Editing a minibinder against a thioredoxin-like protein

The binder covers a surface of its target, a thioredoxin-like protein from Opisthokonta, where one face of a helix lies beside the N-terminal loop, with strands and further loops contributing nearby. Greasy side chains are mixed here with charged ones, most of them acidic. All structures and outcomes are in silico predictions from a model's assessment of the interface, not measurements.

Target sequence: MSYMLGHLHNGWQVDQAILSEEDRVVVIRFGHDWDPTCMKMDEVLYSIAEKVKNFAVIYLVDITEVPDFNKMYELYDPCTVMFFFRNKHIMIDLGTGNNNKINWALEDKQEMIDIVETVYRGARKGRGLVVSPKDYSTKYRY

Starting minibinder, 82 residues: MSREEILEEFRKFFKEEVGDVSEEEVEKLADLFLYVAKNFPSATEDTLFFLIYKYYYRKLGDRLDEDTAYKFIMRQRKKVQQ

A model of the two together, with the target as the first chain:
């Protein structure tokens, strides 16, 4: 196992990563490696990567290096995690009012595993929107 | 250990292992190390290395051997914990 999660360095690499996975969820963390919020999220993502490798792959993207998606996905928070399956953005109802992304540092490893599994199971059935197993409406509001 | 002592260790290390790295970058990398060591005290060694080294790897690529960097960072962590 490498000490690292993969980085994507330009818009083409992001597009290719999303396109290339036929049977796994592509998880992308948009932000900065040095950002405190991203570090909390990245600790969780790194910790779960091996456990979810059969149904997910995780990439890191610097939003200054790769500005291509900033306006489209409104990447204005310090840390954003999004999910893709078979070249399609998969939405998740977290109870926050923002179904497009996780825009806070979700610090619980098992909660993140459960979210990724839920995305995987729903997306495999052709769903573009899944419902999170846990409601985050009382912790974070959009 | 003081921030200045850690910074001097990082200057020596990066001069020896990479060569021409700017003082600004060395200082940023040392400050990143101190931040992670303080704020992620229960992280495993592999996780702590990942959090610190992902920024270095993005900046330096293949110019720095990962195992060499790992050993250095763990040595500095032990010094800070004393």
């Amino acid at each position: 196992m490498s000490y690292m999660l993969g980085h994507l360095h330009n818009g083409w690499q992001v597009d290719q990563a999303i396109l290339s996975e036929e049977d796994r969820v592509v998880v992308i963390r948009f932000g900065h490696d040095w950002d405190p919020t991203c570090m909390k999220m990245d600790e969780v993502l790194y910790s779960i990567a091996e456990k979810v490798k059969n149904f997910a792959v995780i990439y890191l993207v610097d939003i200054t290096e790769v500005p291509d998606f900033n306006k489209m996905y409104e990447l204005y928070d310090p840390c954003t995690v999004m999910f893709f399956f078979r070249n399609k953005h998969i939405m998740i109802d977290l109870g926050t009012g923002n179904n497009n992304k996780i825009n806070w540092a979700l610090e619980d490893k098992q909660e993140m595993i459960d979210i990724v599994e839920t995305v995987y199971r729903g997306a495999r059935k052709g769903r573009g929107l899944v419902v999170s197993p846990k409601d985050y409406s009382t912790k974070y509001r959009y | 250990m003081s921030r200045e002592e850690i910074l001097e260790e990082f200057r020596k290390f990066f001069k020896e292992e990479v060569g021409d790295v700017s003082e600004e970058e060395v200082e940023k990398l040392a400050d990143l190390f101190l931040y992670v060591a303080k704020n992620f005290p229960s992280a495993t060694e592999d996780t702590l290395f990942f959090l610190i080294y992902k920024y270095y790897y993005r900046k330096l690529g293949d110019r720095l051997d990962e195992d060499t960097a790992y050993k250095f960072i763990m040595r500095q962590r032990k010094k800070v914990q004393q």

The target helix presents Pro36, Met39, Lys40, Asp42, Glu43 and Tyr46, and its N-terminal loop presents Tyr3, Met4 and Leu5. Binder helix 3 spans both patches, while helix 2 meets the target helix and helix 4 meets the loop. Each step edits the running best, which is initially the starting design.

Step 1. K54S and Y55F change neighbours in binder helix 3. Lys54 forms salt bridges with target Asp33 and Asp42 and hydrogen-bonds to the Asp33 backbone, close to the like charge of target Arg29. Tyr55 rests against target Trp34. Computed binding goes down sharply, and both edits are dropped. The model cannot place this variant reliably. Lost charge pairing may contribute, but the step does not separate the two edits.

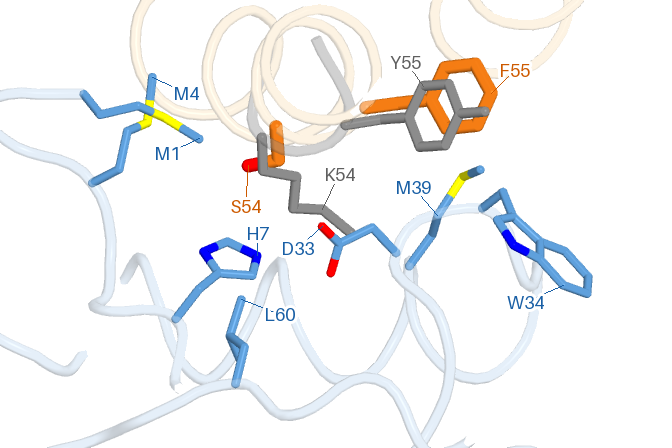
K54S and Y55F, with old side chains in gray, new ones in orange, and target residues including Asp33, Trp34 and Met39 in blue. Only one of the repeated predictions is pictured each time, with dashes for its possible hydrogen bonds; the text goes by what most predictions agree on, which may be fewer bonds.

Step 2. F49R replaces a helix 3 ring that lies against target Tyr3. The predicted effect is strongly negative, so Phe49 stays. No dependable complex emerges. A flexible, charged arginine is probably a poor substitute for a flat, nonpolar surface beside the tyrosine.

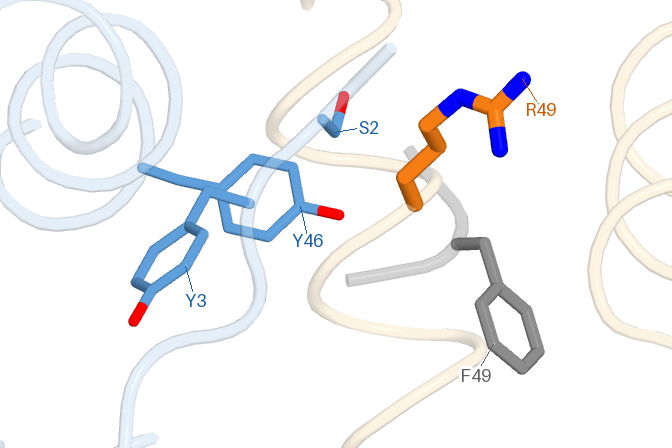
F49R beside target Ser2, Tyr3 and Tyr46.

Step 3. K54S now comes with D67E. Lys54 pairs with target Asp33 and Asp42, and Asp67, in helix 4, hydrogen-bonds to target Tyr3. Computed binding is about unchanged, and the starting design remains the running best. Ser54 only grazes target Met4, His7 and Asp33, Glu67 has no lasting contact, and binder Arg58 gains packing against target Glu65. The lysine's salt bridges thus seem dispensable in this combination, perhaps because Arg58 compensates.

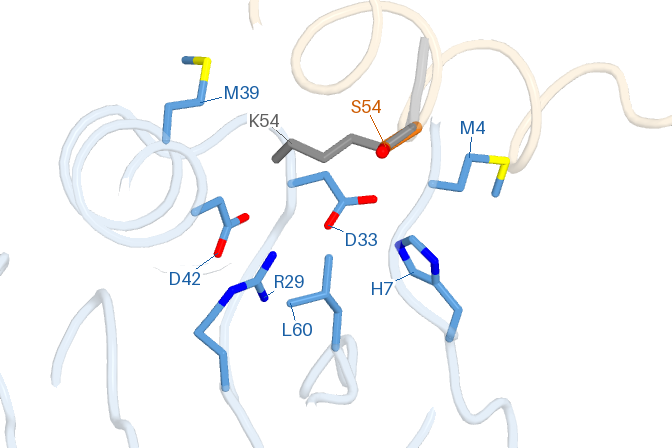
K54S among target residues including Met4, His7, Arg29, Asp33 and Asp42.

Step 4. E45D shortens an acidic side chain in helix 3 that makes no consistent contact with the target. The variant outperforms the starting design in silico and becomes the running best. Asp45 also stays clear of the target, so contacts do not explain the gain. An effect on the beginning of helix 3 is one possibility.

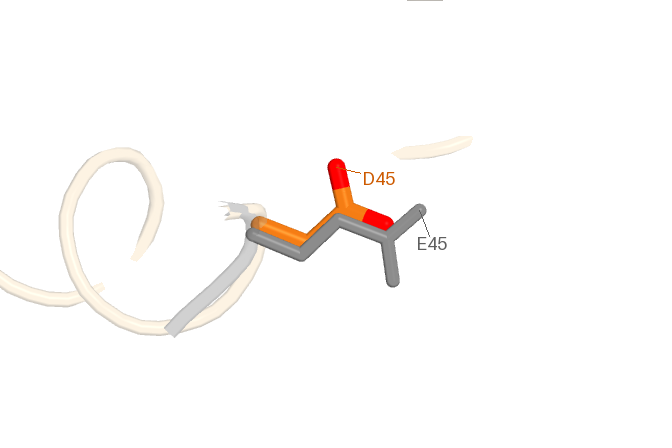
E45D, with no target residue near enough to be drawn.

Step 5. L32Y and K54H introduce rings in helices 2 and 3. Leu32 touches target Met39, while Lys54 bridges target Asp33 and Asp42. By the model, this variant is much less likely to bind, and it is discarded. Its position on the target is unresolved. Tyrosine may crowd the methionine, or the mostly neutral histidine may fit poorly between the acids, and either edit could be responsible.

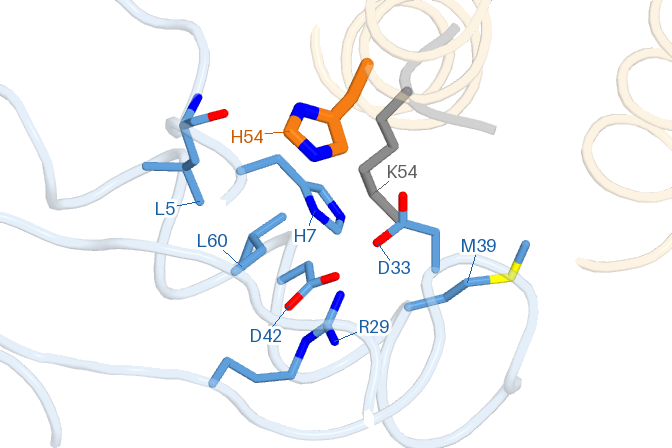
K54H with target residues including Arg29, Asp33 and Asp42.

Step 6. Y55F, alone this time, removes the hydroxyl from the binder ring beside target Trp34. The edit is predicted to diminish binding and is not kept. Phe55 still meets Trp34, but binder Leu32 loses its contact with target Met39. The hydroxyl may help set the local geometry, and its removal could account for part of the loss in step 1.

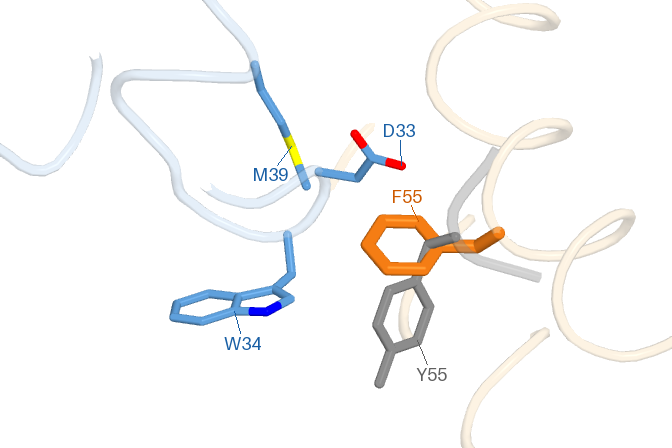
Y55F next to target Asp33, Trp34 and Met39.

Step 7. T47V swaps a hydroxyl for a methyl group where helix 3 lies against target Glu43 and Tyr46. Computed binding goes down, and Thr47 is retained. Valine, which has nearly the same shape, touches the same residues. This suggests that some polarity suits the spot beside the glutamate.

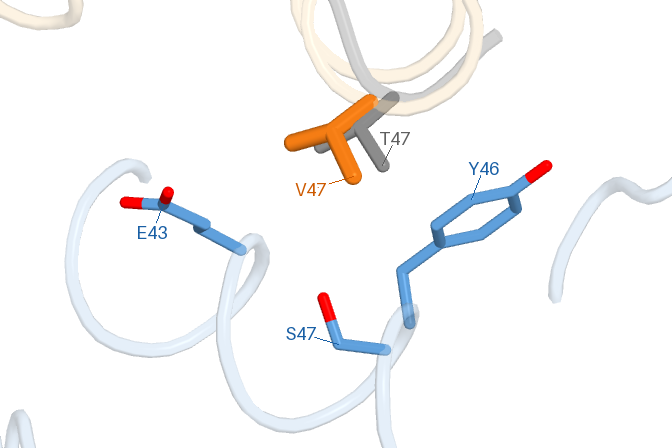
T47V facing target Glu43, Tyr46 and Ser47.

Step 8. L29T alters a helix 2 leucine that has no regular partner on the target. The variant underperforms the running best in silico and is set aside. Thr29 has no partner either, leaving the result unexplained by contacts. A smaller residue with less preference for helices might weaken the binder's own fold.

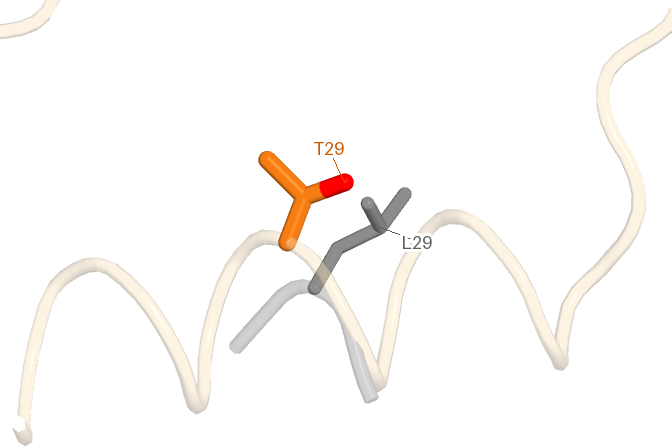
L29T, with no target residue within drawing range.

Step 9. F50V trims a helix 3 ring nestled among target Leu5, Asp42, Tyr46 and Leu60. The predicted effect is large and negative, and the running best keeps Phe50. The model finds no convincing bound arrangement. Valine is probably too short to fill this largely hydrophobic site, where the target's loop, helix and strand meet.

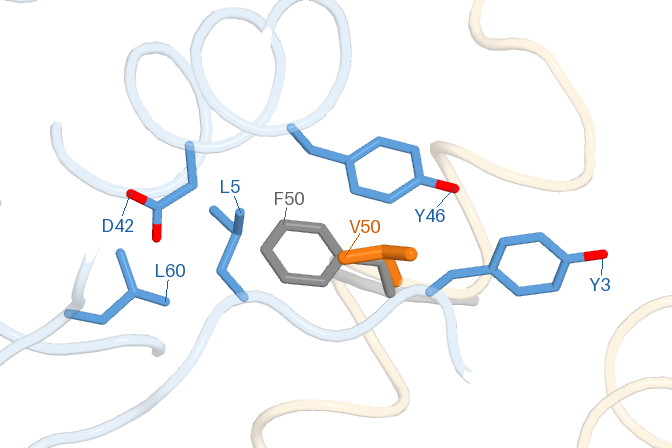
F50V surrounded by target Tyr3, Leu5, Asp42, Tyr46 and Leu60.

Step 10. D62Y puts an aromatic residue in the loop between binder helices 3 and 4, where Asp62 has no persistent target contact. Computed binding goes down steeply, and the edit is rejected. The variant cannot be positioned with confidence, and no direct contact of Asp62 accounts for that. Aspartate often stabilizes turns, so it may help hold the two helices in register.

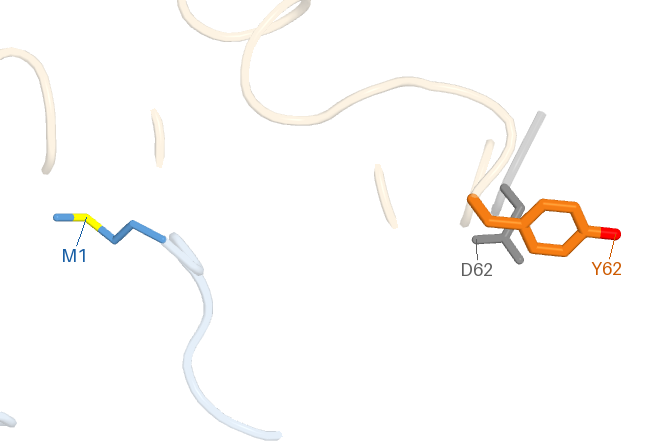
D62Y near target Met1.

Step 11. T47M places a longer side chain where Thr47 meets target Glu43 and Tyr46. It is predicted to diminish binding greatly, so threonine stays. There is no reliable structure to inspect. Like valine, methionine lacks the hydroxyl, and its extra length may also keep the binder and target helices from coming together.

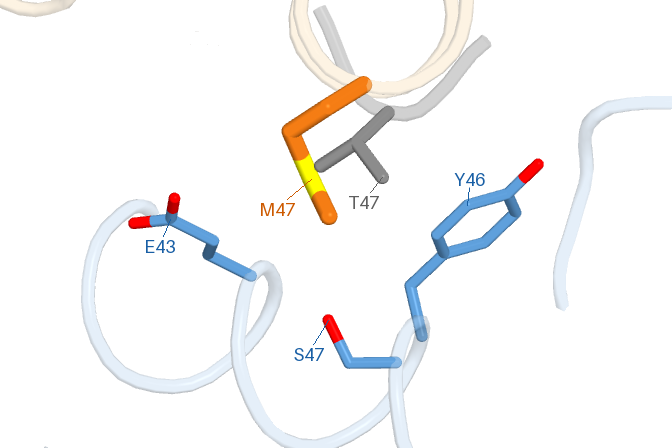
T47M alongside target Glu43, Tyr46 and Ser47.

Step 12. L51F enlarges a helix 3 residue seated against target Met39, Asp42 and Glu43. The variant underperforms by a wide margin in silico and is not carried forward. The model does not settle on a binding mode. Leucine probably fits closely against the target helix, leaving too little room for a rigid ring.

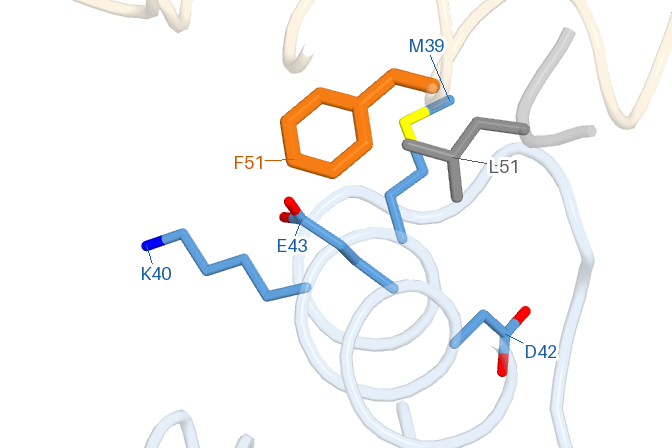
L51F opposite target Met39, Lys40, Asp42 and Glu43.

Step 13. F49D substitutes a short acid for the binder ring that touches target Tyr3. Binding becomes far less likely, by the model, and Phe49 again remains. No trustworthy placement results. Since both a positive and a negative residue do badly here, the likely cause is the loss of nonpolar ring surface, whatever the sign of the charge.

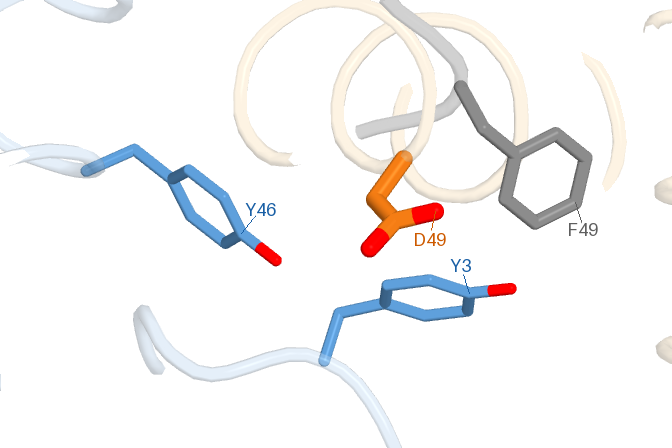
F49D laid onto the earlier design's pose, with target Tyr3 and Tyr46.

Step 14. L32T puts a smaller, more polar residue where helix 2 contacts target Met39. Computed binding goes up sharply, and this variant becomes the running best. Thr32 only brushes Met39, and binder Val36 now packs against that methionine. Binder Phe49 gains contact with target Met4 and binder Tyr55 with target Asp33, while Lys54 loses its salt bridge to Asp33. Less bulk at position 32 may let the binder settle more favorably across the whole site.

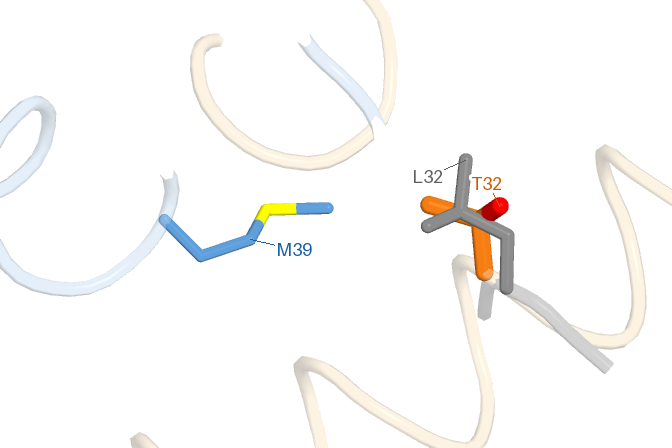
L32T beside target Met39.

Step 15. Y53F takes the hydroxyl off a helix 3 tyrosine that leans on target Met4. The predicted effect is roughly neutral, and the running best keeps Tyr53. Phe53 makes only glancing contact with Met4, and binder Glu66 loses a hydrogen bond to target Ser2. Neither interaction appears to count for much here.

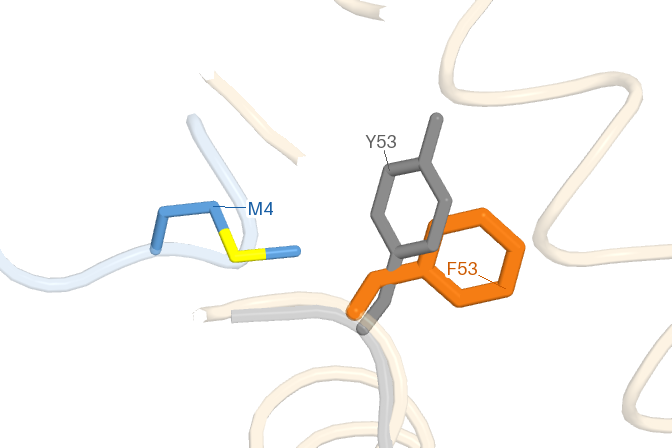
Y53F next to target Met4.

Step 16. T47V is repeated on the design carrying Thr32, in which Thr47 still contacts target Glu43 and Tyr46. The predicted effect is negative again, and the edit is dropped. Val47 preserves those contacts, as in step 7. The same result in two backgrounds strengthens the inference that the hydroxyl contributes something beyond shape.

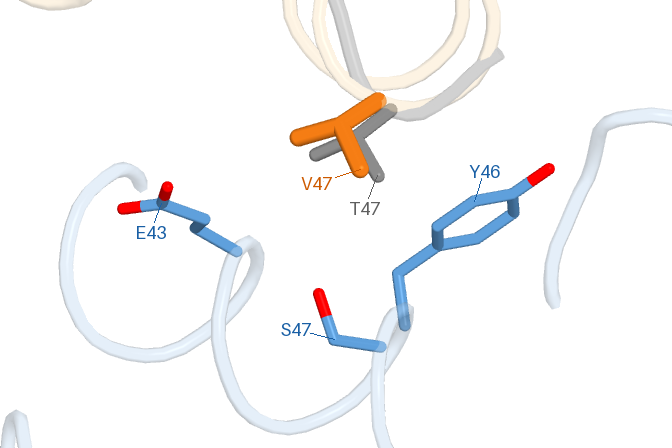
T47V with target Glu43, Tyr46 and Ser47.

Step 17. K54L makes a charged helix 3 position hydrophobic. In the running best, Lys54 sits near target Arg29, pairs with target Asp42, and both touches target Asp33 and hydrogen-bonds to its backbone. The model rates the variant much less likely to bind, so lysine stays. The complex is too uncertain to show new contacts. Leucine may cover charged groups without offering them a partner, whereas the small serine of step 3 could leave room for water.

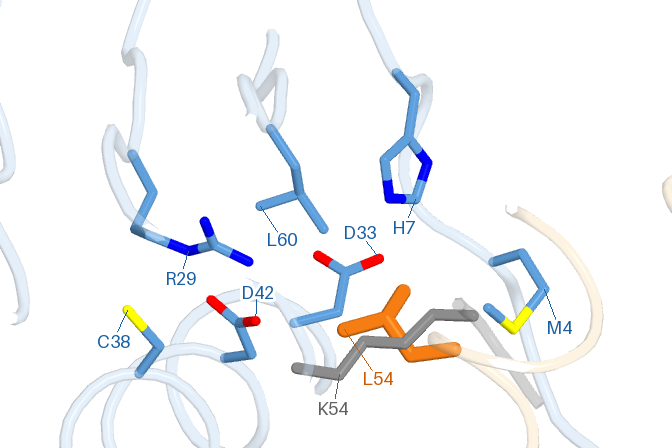
K54L amid target residues including Arg29, Asp33, Cys38 and Asp42.

Step 18. D67A removes the helix 4 carboxylate that hydrogen-bonds to target Tyr3. Computed binding falls a long way, and the edit is not adopted. Ala67 has no stable contact. Binder Phe49, Tyr55 and Arg58 lose their packing against target Met4, Asp33 and His9, respectively, although Lys54 regains its Asp33 salt bridge. An acid here may help orient the binder. The hydrogen bond is probably only part of the reason, since step 3 loses it without a net penalty.

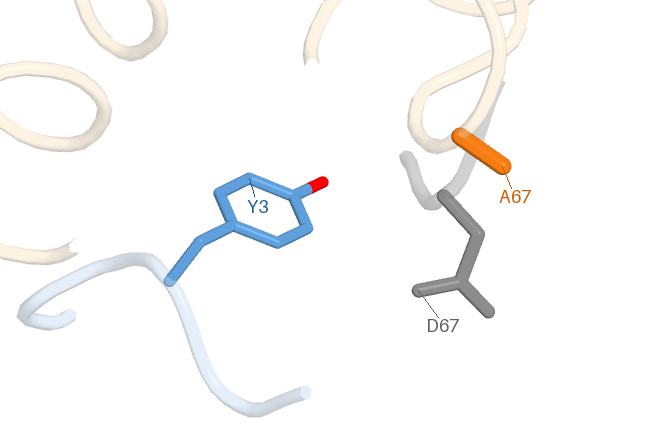
D67A near target Tyr3.

Step 19. E66I and D67E change adjacent residues of helix 4. Glu66 lies against target Ser2 and Tyr3, hydrogen-bonding to Ser2 and the Tyr3 backbone, and Asp67 hydrogen-bonds to Tyr3. Together the edits are predicted to boost binding, and both are kept. Ile66 packs against target Tyr3 and Met4, Glu67 maintains the bond to Tyr3, and binder Asp46 loses contact with that tyrosine. Added nonpolar packing with the acid preserved is a plausible reason, though neither edit can be credited alone.

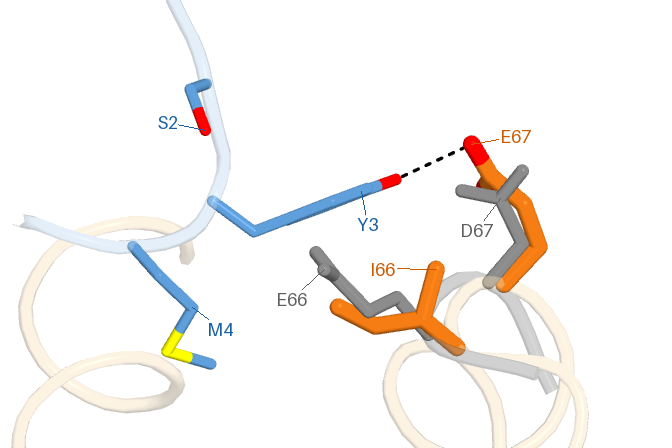
E66I and D67E along target Ser2, Tyr3 and Met4.

The overall best design carries L32T, E45D, E66I and D67E. It far outperforms the starting design in silico, and its interface is predicted with confidence.

Final sequence: MSREEILEEFRKFFKEEVGDVSEEEVEKLADTFLYVAKNFPSATDDTLFFLIYKYYYRKLGDRLDIETAYKFIMRQRKKVQQ

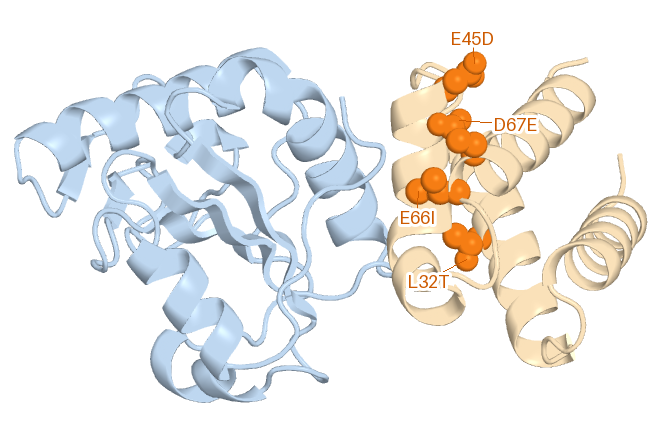
The whole final complex, with the target in pale blue, the binder in pale orange, and side chains that differ from the start as orange spheres.

The predictions favor a hydrophobic centre on binder helix 3: Phe49 against target Tyr3 and Met4, Phe50 among target Leu5, Tyr46 and Leu60, and Leu51 against target Met39, Asp42 and Glu43. Beside it, they prefer the small, polar Thr47 and a tyrosine at binder position 55. Binder Lys54 and Arg58 complement target Asp42 and Glu65, although serine at 54 is tolerated when paired with D67E.

On the flanks, the model favors the compact Thr32, with binder Tyr35, Val36 and Phe40 covering target Met39. At target Tyr3 it favors an acid at binder position 67, with Ile66 and Glu67 the best pair tried. Away from direct contact, it prefers binder Leu29, Asp45 and Asp62. The binder changes to avoid, by these predictions, are a charge at 49, a small side chain at 50, a ring at 51, nonpolar replacements at 47 or 54, and removal of the hydroxyl at 55 or the acid at 67.